# Interface mutations in a minibinder against an EF-hand protein

Target, an EF-hand domain-containing protein from seed plants (Spermatophyta), possibly a single domain of it: MGLTDDQVSSMKEAFNLFDADSDGKIAPSELGILMRSLGGNPTQAQLKAIIAEEKLTAPFDFQRFLDLMGKHLKAEPFDKLLRDAFQVLDKEGTGFIVVKELRHILTSIGEKLEPAEFDEWIREVDVGSDGKIKYEDFIARMVAK

Starting minibinder, 66 residues: SEKEIRMLREMDSLLKEIDKVENKIKDRIEKNKKPSEDDIKELKELKRKYEIVRFSYHIPKNYFLN

Here is the predicted structure of the unmutated complex.
């Protein structure tokens, strides 16, 4: 499987980040974390199947890791990632998300925005009088940037 | 960063918990029993937490500042 130079560089960064002992090998139990760091979203069942198919019973080196990623990594498109999250938040399937809820998530979790940064950005979004946005419109803006 | 690593570790932990609860539900269905309402609620909460962490991990701050 042919990998681009950018893909190989990203895989080196991920491998080095999780090679805690700097011995050039990573345990099979870390495969899922590595795949997710590179944009994949494997379930535990999928991980078990990969481990069984590849007979991955011992720590693997970088070359083996490259082979595993080339064969098994299915990076999710960014818009699908966003849509999956919003669909979980949209319990009733309305197609809308409450701006206050989105603001809380983005200013409190992960790589945090300052509240003022979110507030400035949201002025460019078509927010309904009920304080909701159609999250497909939000996704389109995020992907366009 | 250390925060990104912690988020990846949290996603990994949540997926293992999801797998455990899913297996409990599957085991009861295979035995022709009704799944526990508590297990169904727990599964939904775990999946919600997982998707929120996954969302937060993959949205770098610069998407909002450009």
């Amino acid at each position: 499987m042919g990998l681009t130079d950018d893909q190989v560089s990203s895989m080196k960064e991920a491998f080095n980040l999780f090679d805690a002992d700097s011995d050039g090998k990573i345990a099979p139990s870390e495969l899922g974390i590595l795949m997710r760091s590179l944009g994949g979203n494997p379930t535990q069942a999928q991980l078990k199947a990969i481990i069984a198919e590849e007979k991955l019973t011992a720590p693997f080196d970088f070359q083996r890791f490259l082979d595993l990623m080339g064969k098994h990594l299915k990076a999710e498109p960014f818009d699908k990632l966003l849509r999956d999250a919003f669909q979980v938040l949209d319990k009733e399937g309305t197609g809308f998300i409450v701006v206050k809820e989105l603001r809380h998530i983005l200013t409190s979790i992960g790589e945090k925005l300052e509240p003022a940064e979110f507030d400035e950005w949201i002025r460019e979004v078509d927010v309904g009088s009920d304080g909701k946005i159609k999250y497909e419109d939000f996704i389109a803006r995020m992907v366009a940037k | 960063s250390e925060k990104e690593i912690r988020m990846l570790r949290e996603m990994d932990s949540l997926l293992k918990e999801i797998d455990k609860v899913e297996n409990k539900i599957k085991d009861r269905i295979e035995k022709n029993k009704k799944p526990s309402e508590d297990d169904i609620k727990e599964l939904k909460e775990l999946k919600r937490k997982y998707e929120i962490v996954r969302f937060s991990y993959h949205i770098p701050k610069n998407y909002f500042l450009n």

The binder engages the site with two helices. Helix 1 lies across target Phe18, Ile33 and Arg36. Helix 2 meets a hydrophobic pocket lined by target Leu82, Ala85, Phe86 and Leu106, along with loops carrying target Asn41, Glu76 and Leu113.

All structures and outcomes here come from computation, and none reflects a binding measurement. Each candidate is built on, and compared with, the best design so far, called the baseline. Mutations always refer to the binder.

## Helix 2 and the hydrophobic surface

Candidate 1, p.Pro60Tyr, is computed to be favorable. Binder Pro60 has no stable contact with the target, whereas the tyrosine rests against target Leu113 and Glu117. The salt bridge to target Glu117 also passes from binder Lys61 to Lys3. The gain may reflect the added surface, the removal of a proline from a helix, or both. Tyr60 enters the baseline.

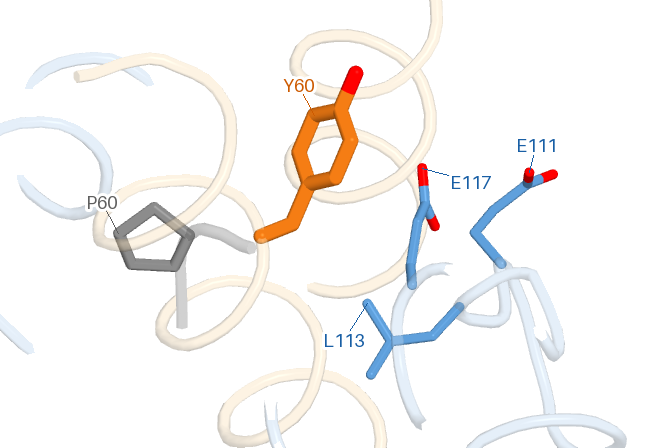
The p.Pro60Tyr site, with the old side chain in gray, the new one in orange, and target Glu111, Leu113 and Glu117 in blue. Each close-up shows one of several predicted models, with close polar atoms joined by dashes; the discussion ignores those that don't recur across predictions.

With candidate 2, p.Phe55Asn, the modelled interaction gets weaker. Binder Phe55 sits among target Leu82, Ala85, Phe86, Leu106 and Trp121, of which asparagine reaches only Ala85 and Leu106. A small polar amide probably leaves this pocket underfilled and is costly to bury. Phe55 stays.

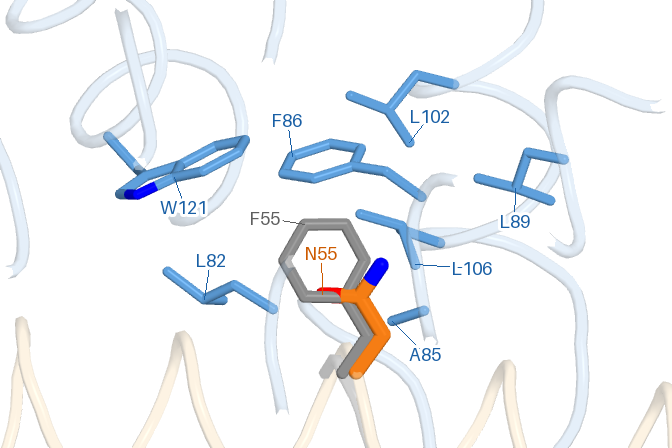
The p.Phe55Asn site with target Leu82, Ala85, Phe86, Leu106 and Trp121.

## Helix 1 and the surface around target Arg36

Candidate 3, p.Arg6Gln + p.Leu15Phe, leaves the modelled interaction essentially unchanged. Binder Gln6 still touches target Glu111 but lacks the arginine's salt bridge to it. Binder Phe15 keeps the leucine's contact with target Arg36 and extends to Thr43, Gln44 and Leu47. The effects may cancel, or each may be small. Neither mutation is retained.

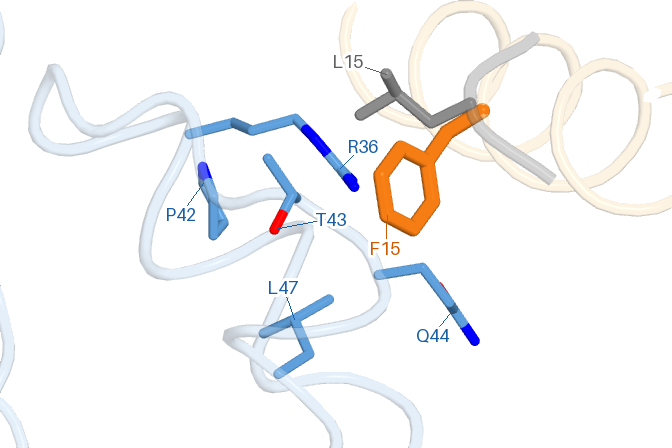
The p.Leu15Phe site with target Arg36, Thr43, Gln44 and Leu47.

Candidate 4, p.Leu8Ser + p.Arg54Glu, is computed to be unfavorable. Binder Leu8 nestles against target Phe18, Ile33, Arg36 and Ser37; serine keeps Ile33 and hydrogen-bonds to Arg36 but covers less of the patch. On helix 2, binder Glu54 hydrogen-bonds to target Asn41 while giving up the arginine's salt bridge to target Glu76 and contact with Leu81. Either loss could account for the result, and the baseline stands.

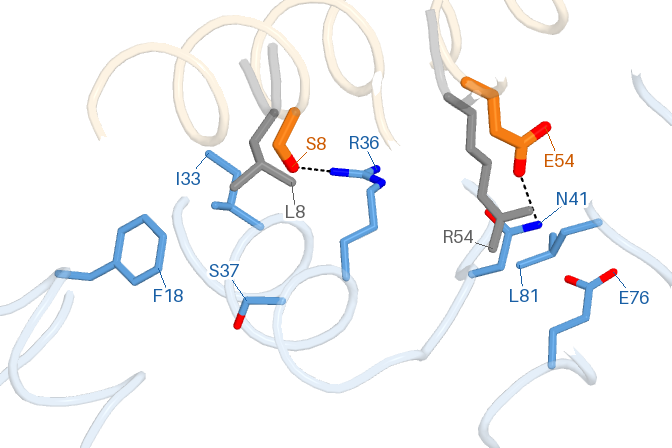
The p.Leu8Ser + p.Arg54Glu sites with target Phe18, Ile33, Arg36, Ser37, Asn41, Glu76 and Leu81.

In candidate 5, p.Arg6Ile + p.Leu15Ala, the modelled interaction gets stronger. Binder Ile6 stays against target Glu111 without the former salt bridge, and Ala15 touches target Gln44 where leucine touched Arg36. Binder Tyr50 gains a hydrogen bond to that arginine, possibly because the smaller residue at position 15 leaves it room. The two contributions cannot be separated, and both mutations are carried forward.

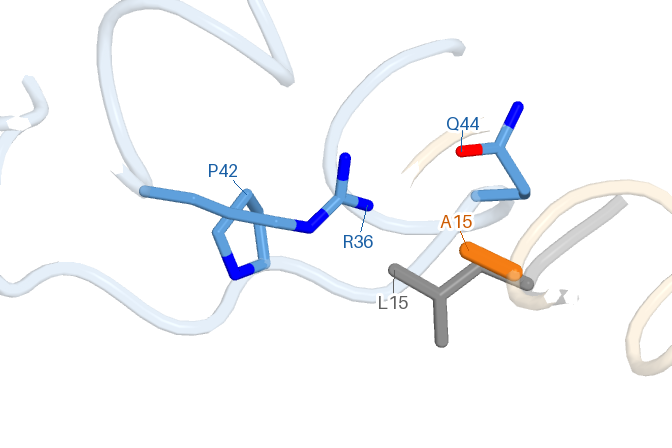
The p.Leu15Ala site with target Arg36, Pro42 and Gln44.

## Helix 2 and the target loops

Candidate 6, p.Ser56Lys + p.Ile59Leu, is computed to be neutral. Binder Ser56 only grazes the target, while lysine lies along target Leu106 and Leu113 and hydrogen-bonds to the backbone of Ile109 and Glu111. Binder Leu59 keeps the isoleucine's contact with target Trp121 but loses Leu113. The new hydrogen bonds bring no net benefit in this pairing, which is set aside.

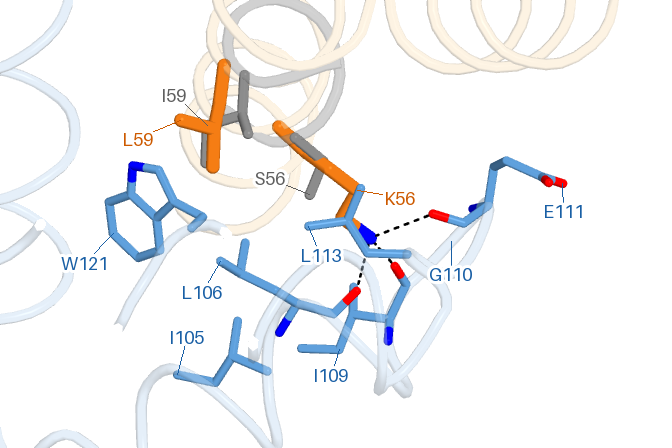
The p.Ser56Lys + p.Ile59Leu sites with target Leu106, Ile109, Glu111, Leu113 and Trp121.

Candidate 7, p.Ser56Lys + p.Asn62Lys, is computed to be favorable. Binder Lys56 again reaches target Leu106 and the backbone of Ile109 and Glu111, a natural arrangement for a long aliphatic chain ending in a hydrogen-bond donor. Binder Lys62 settles against target Phe78, which asparagine hardly reached, and binder Tyr63 also gains contact with that ring. Comparison with candidate 6 suggests that Lys62 helps or that Leu59 masked a benefit of Lys56. Both lysines join the baseline.

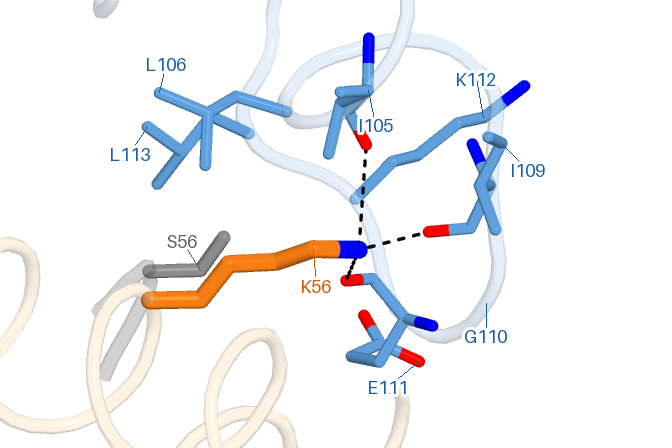
The p.Ser56Lys site with target Leu106, Ile109, Glu111 and Leu113.

For candidate 8, p.Arg54Glu, the modelled interaction becomes weaker. Binder Arg54 forms a salt bridge with target Glu76, hydrogen-bonds to the backbone of Gly39, and touches Asn41 and Leu81. Glutamate still engages the latter two, but loses the backbone bond and puts a negative charge beside target Glu76. Charge reversal is the likely cause, and this mutation is unfavorable even without its partner from candidate 4. Arg54 is kept.

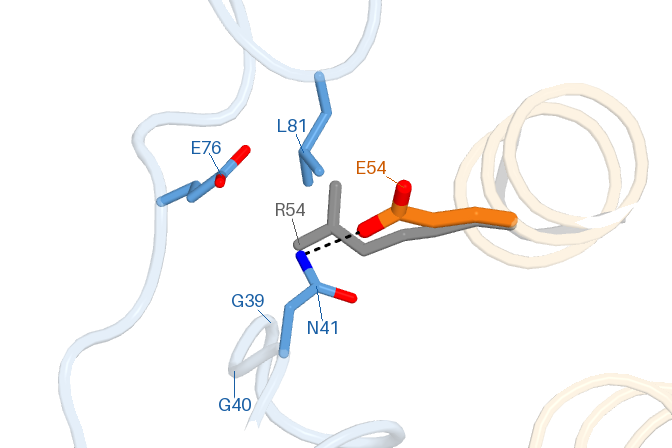
The p.Arg54Glu site with target Gly39, Asn41, Glu76 and Leu81.

Candidate 9, p.Tyr57Ala, is computed to be unfavorable. Binder Tyr57 leans on target Ser37 and hydrogen-bonds to its backbone, whereas alanine makes no persistent contact. Truncation removes the ring and the hydroxyl together, so this comparison cannot tell which matters. The baseline retains tyrosine.

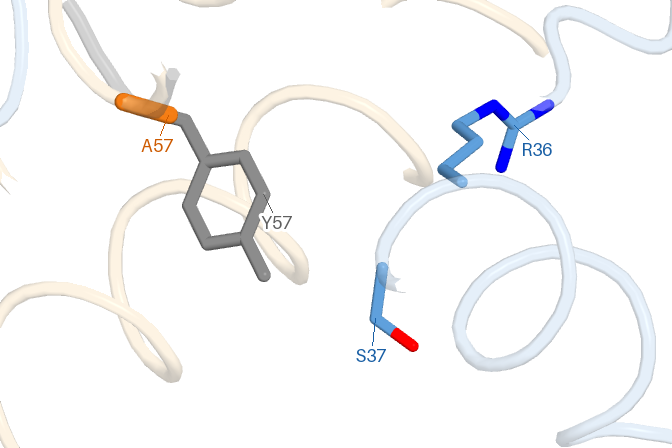
The p.Tyr57Ala site with target Arg36 and Ser37.

## The pocket and the polar surfaces

With candidate 10, p.Phe55Tyr + p.Lys61Arg, the modelled interaction gets weaker. Binder Tyr55 preserves the phenylalanine's pocket contacts and adds target Leu102. Binder Arg61 only brushes target Ser37, losing the lysine's hydrogen bond to its backbone. That loss, or a hydroxyl placed among nonpolar side chains, may be responsible. Neither mutation is adopted.

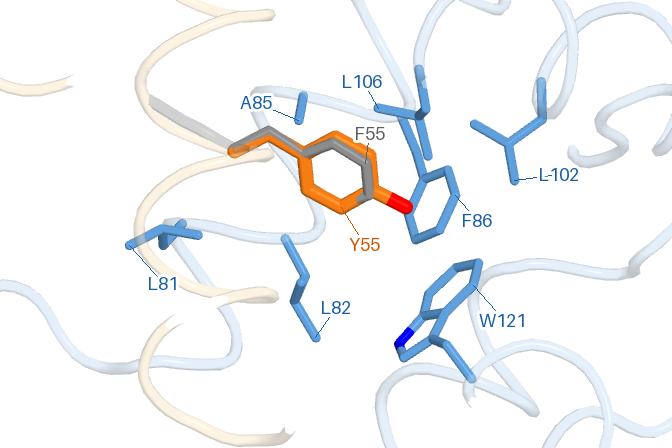
The p.Phe55Tyr site with target Leu82, Ala85, Phe86, Leu102, Leu106 and Trp121.

Candidate 11, p.Ala15Thr + p.Arg48Leu, is computed to be unfavorable. Binder Ala15 now makes only marginal contact with target Arg36 and Gln44, and threonine hydrogen-bonds to both, but the bond from binder Tyr50 to that arginine disappears. Binder Leu48 stays against target Val88, losing Arg48's hydrogen bond to its backbone while removing a like charge near target Lys91. Competition for target Arg36 is one possible explanation, though neither mutation is isolated. The pair is dropped.

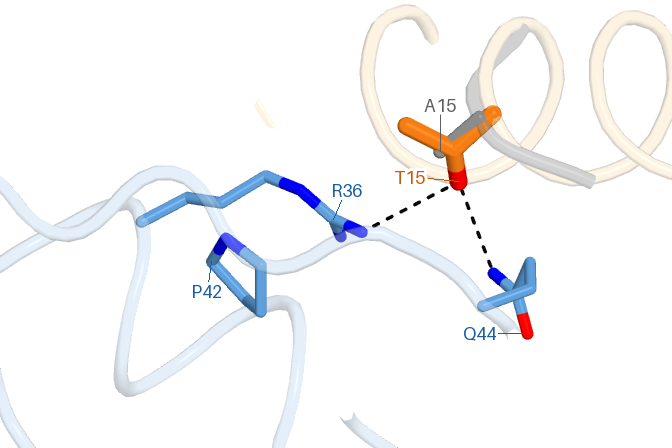
The p.Ala15Thr site with target Arg36, Pro42 and Gln44.

In candidate 12, p.Arg54Ala + p.Phe55Ile, the modelled interaction weakens. Binder Ala54 keeps none of the arginine's contacts, including the salt bridge to target Glu76. Binder Ile55 touches target Leu82, Ala85 and Phe86 but, unlike phenylalanine, falls short of Leu106 and Trp121. Both the missing charge and the poorer pocket filling may contribute, and the baseline is unchanged.

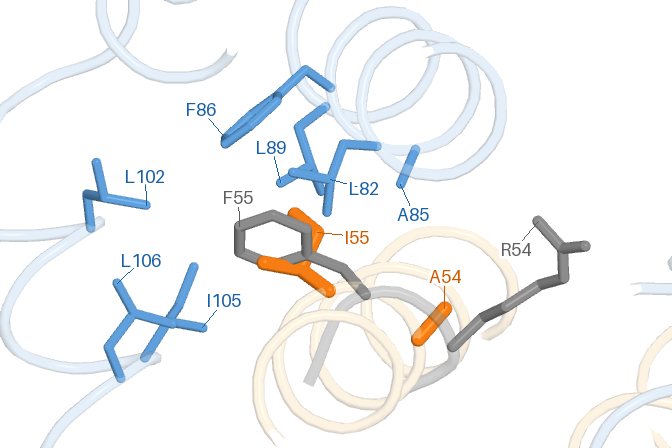
A view of p.Arg54Ala + p.Phe55Ile with target Leu82, Ala85, Phe86 and Leu106.

Candidate 13, p.Phe55Tyr, is computed to be unfavorable. Here the tyrosine retains target Ala85 and Leu106 but loses Leu82, Phe86 and Trp121. Taken with candidate 10, where those contacts survive, this suggests that the pocket accommodates a hydroxyl poorly however the ring sits. Binder Phe55 remains.

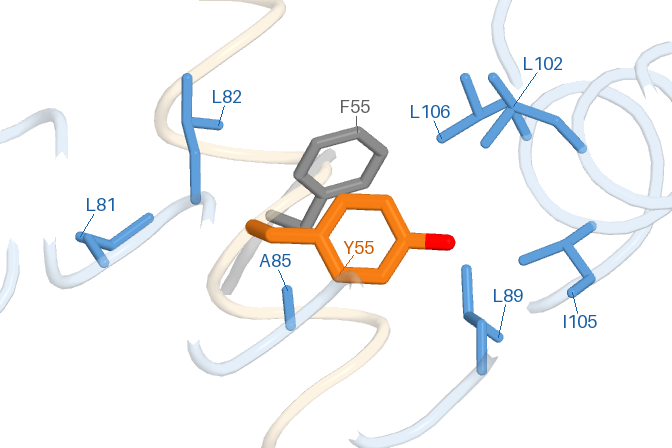
The p.Phe55Tyr site with target Leu82, Ala85, Leu102 and Leu106.

## Surfaces around target Phe78, Val88 and Glu111

Candidate 14, p.Ser13Lys + p.Tyr63Phe, makes no appreciable difference to the modelled interaction. Binder position 13 has no lasting target contact as either residue. Binder Phe63 meets target Phe78, Trp121 and Met142 just as tyrosine does, so the hydroxyl appears dispensable. The baseline stays as it is.

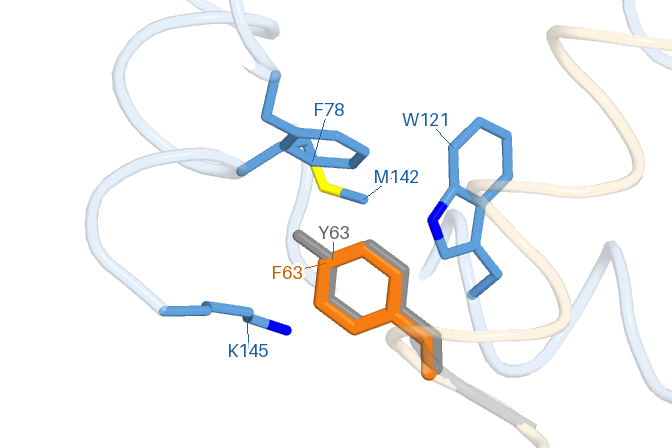
The p.Tyr63Phe site with target Phe78, Trp121, Met142 and Lys145.

Candidate 15, p.Ile52Leu + p.Tyr63Phe, is computed to be neutral. Either aliphatic isomer at binder position 52 lies against target Leu89 and Ile105. Binder Phe63 keeps the tyrosine's neighbors and adds target Lys145. Both patches seem to tolerate conservative hydrophobic exchanges, and neither mutation is carried forward.

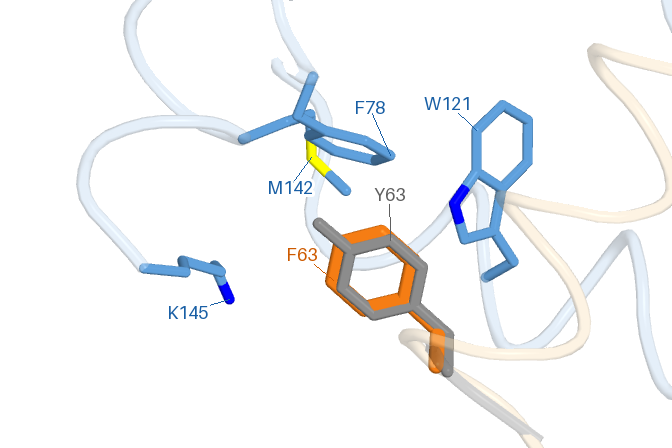
A view of p.Tyr63Phe beside target Phe78, Trp121, Met142 and Lys145.

With candidate 16, p.Lys16Gln + p.His58Ser, the modelled interaction holds about level. Binder position 16 still touches target Gln44, and position 58 still touches target Leu81. Neither the lysine's charge nor the histidine's ring appears essential, although the baseline keeps both.

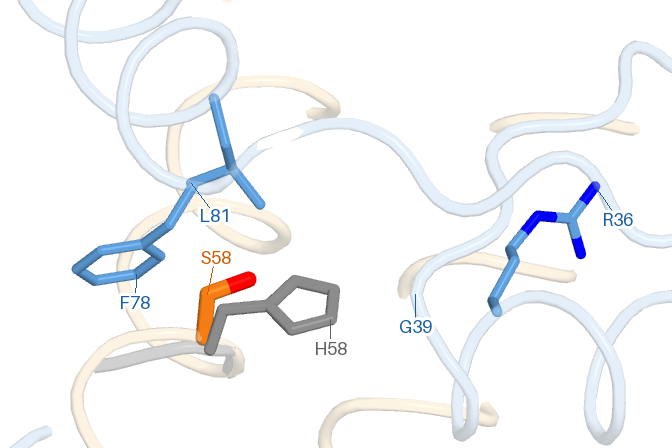
The p.His58Ser site with target Arg36, Gly39, Phe78 and Leu81.

Candidate 17, p.Arg48Met + p.Tyr57Phe, is computed to be neutral. Binder Met48 and Phe57 remain against target Val88 and Ser37, respectively, but each loses a hydrogen bond to its partner's backbone. Methionine also removes the like charge near target Lys91. Set beside candidate 9, this suggests that the ring at binder position 57 matters more than its hydroxyl, unless the two mutations offset each other. Neither is retained.

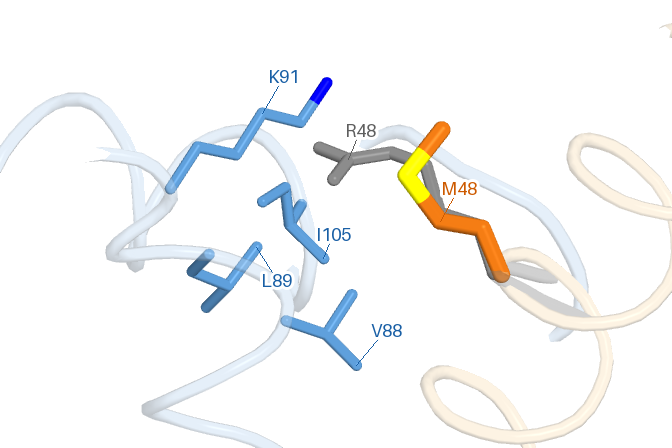
The p.Arg48Met site with target Val88, Leu89, Lys91 and Ile105.

For candidate 18, p.Ile6Tyr, the modelled interaction is about the same. Both side chains rest on target Glu111, and the larger ring finds no additional partner. Binder Ile6 stays.

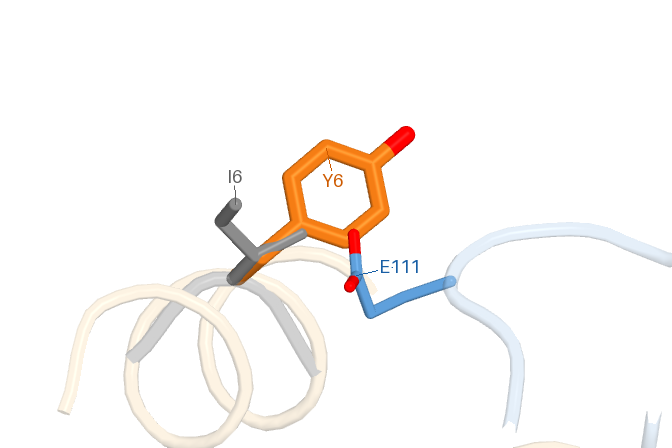
The p.Ile6Tyr site with target Glu111.

## The interface as a whole

The best design is candidate 7, which carries p.Arg6Ile + p.Leu15Ala + p.Ser56Lys + p.Pro60Tyr + p.Asn62Lys. Its modelled interaction is far stronger than that of the starting design, and its interface is predicted with confidence.

Final sequence: SEKEIIMLREMDSLAKEIDKVENKIKDRIEKNKKPSEDDIKELKELKRKYEIVRFKYHIYKKYFLN

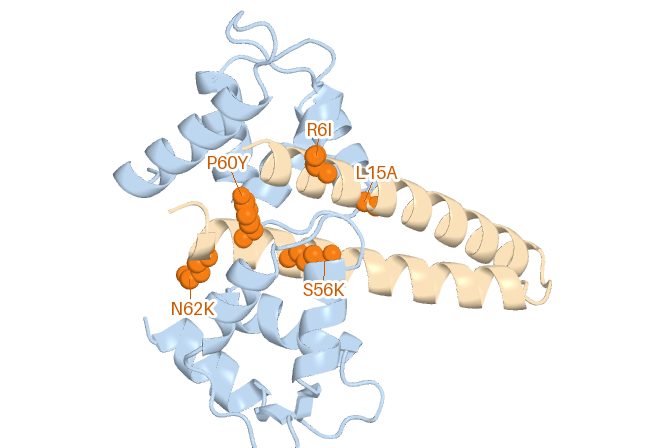
The whole final complex, with the target in pale blue, the binder in pale orange, and side chains that differ from the start as orange spheres.

The predictions favor an interface centered on binder helix 2. Position 55 calls for phenylalanine in the hydrophobic pocket, position 54 for arginine beside target Glu76, and position 57 for an aromatic ring against target Ser37. Tyrosine in place of proline at position 60, next to target Leu113, is the only gain traced to a single mutation. Lysines at binder positions 56 and 62 are favored as a pair, reaching loop backbone and target Phe78. An aliphatic residue at binder position 52 and an aromatic one at 63 cover further hydrophobic surface, with some latitude in identity.

On binder helix 1, the predictions favor Ile6 together with a small alanine at position 15. The preferred model also keeps binder Leu8 against target Phe18 and Ile33, though that leucine is never changed alone. It retains salt bridges from binder Arg9 and Asp12 to target Glu30 and Arg36, respectively, whose contributions are untested.

The predictions argue against polar groups at binder position 55, even a single hydroxyl, against a negative charge at 54, and against removing the ring at 57. Extra contacts or hydrogen bonds do not by themselves ensure a stronger modelled interaction, and the favored designs add them while preserving the pocket's nonpolar fit and the neighboring charge pair.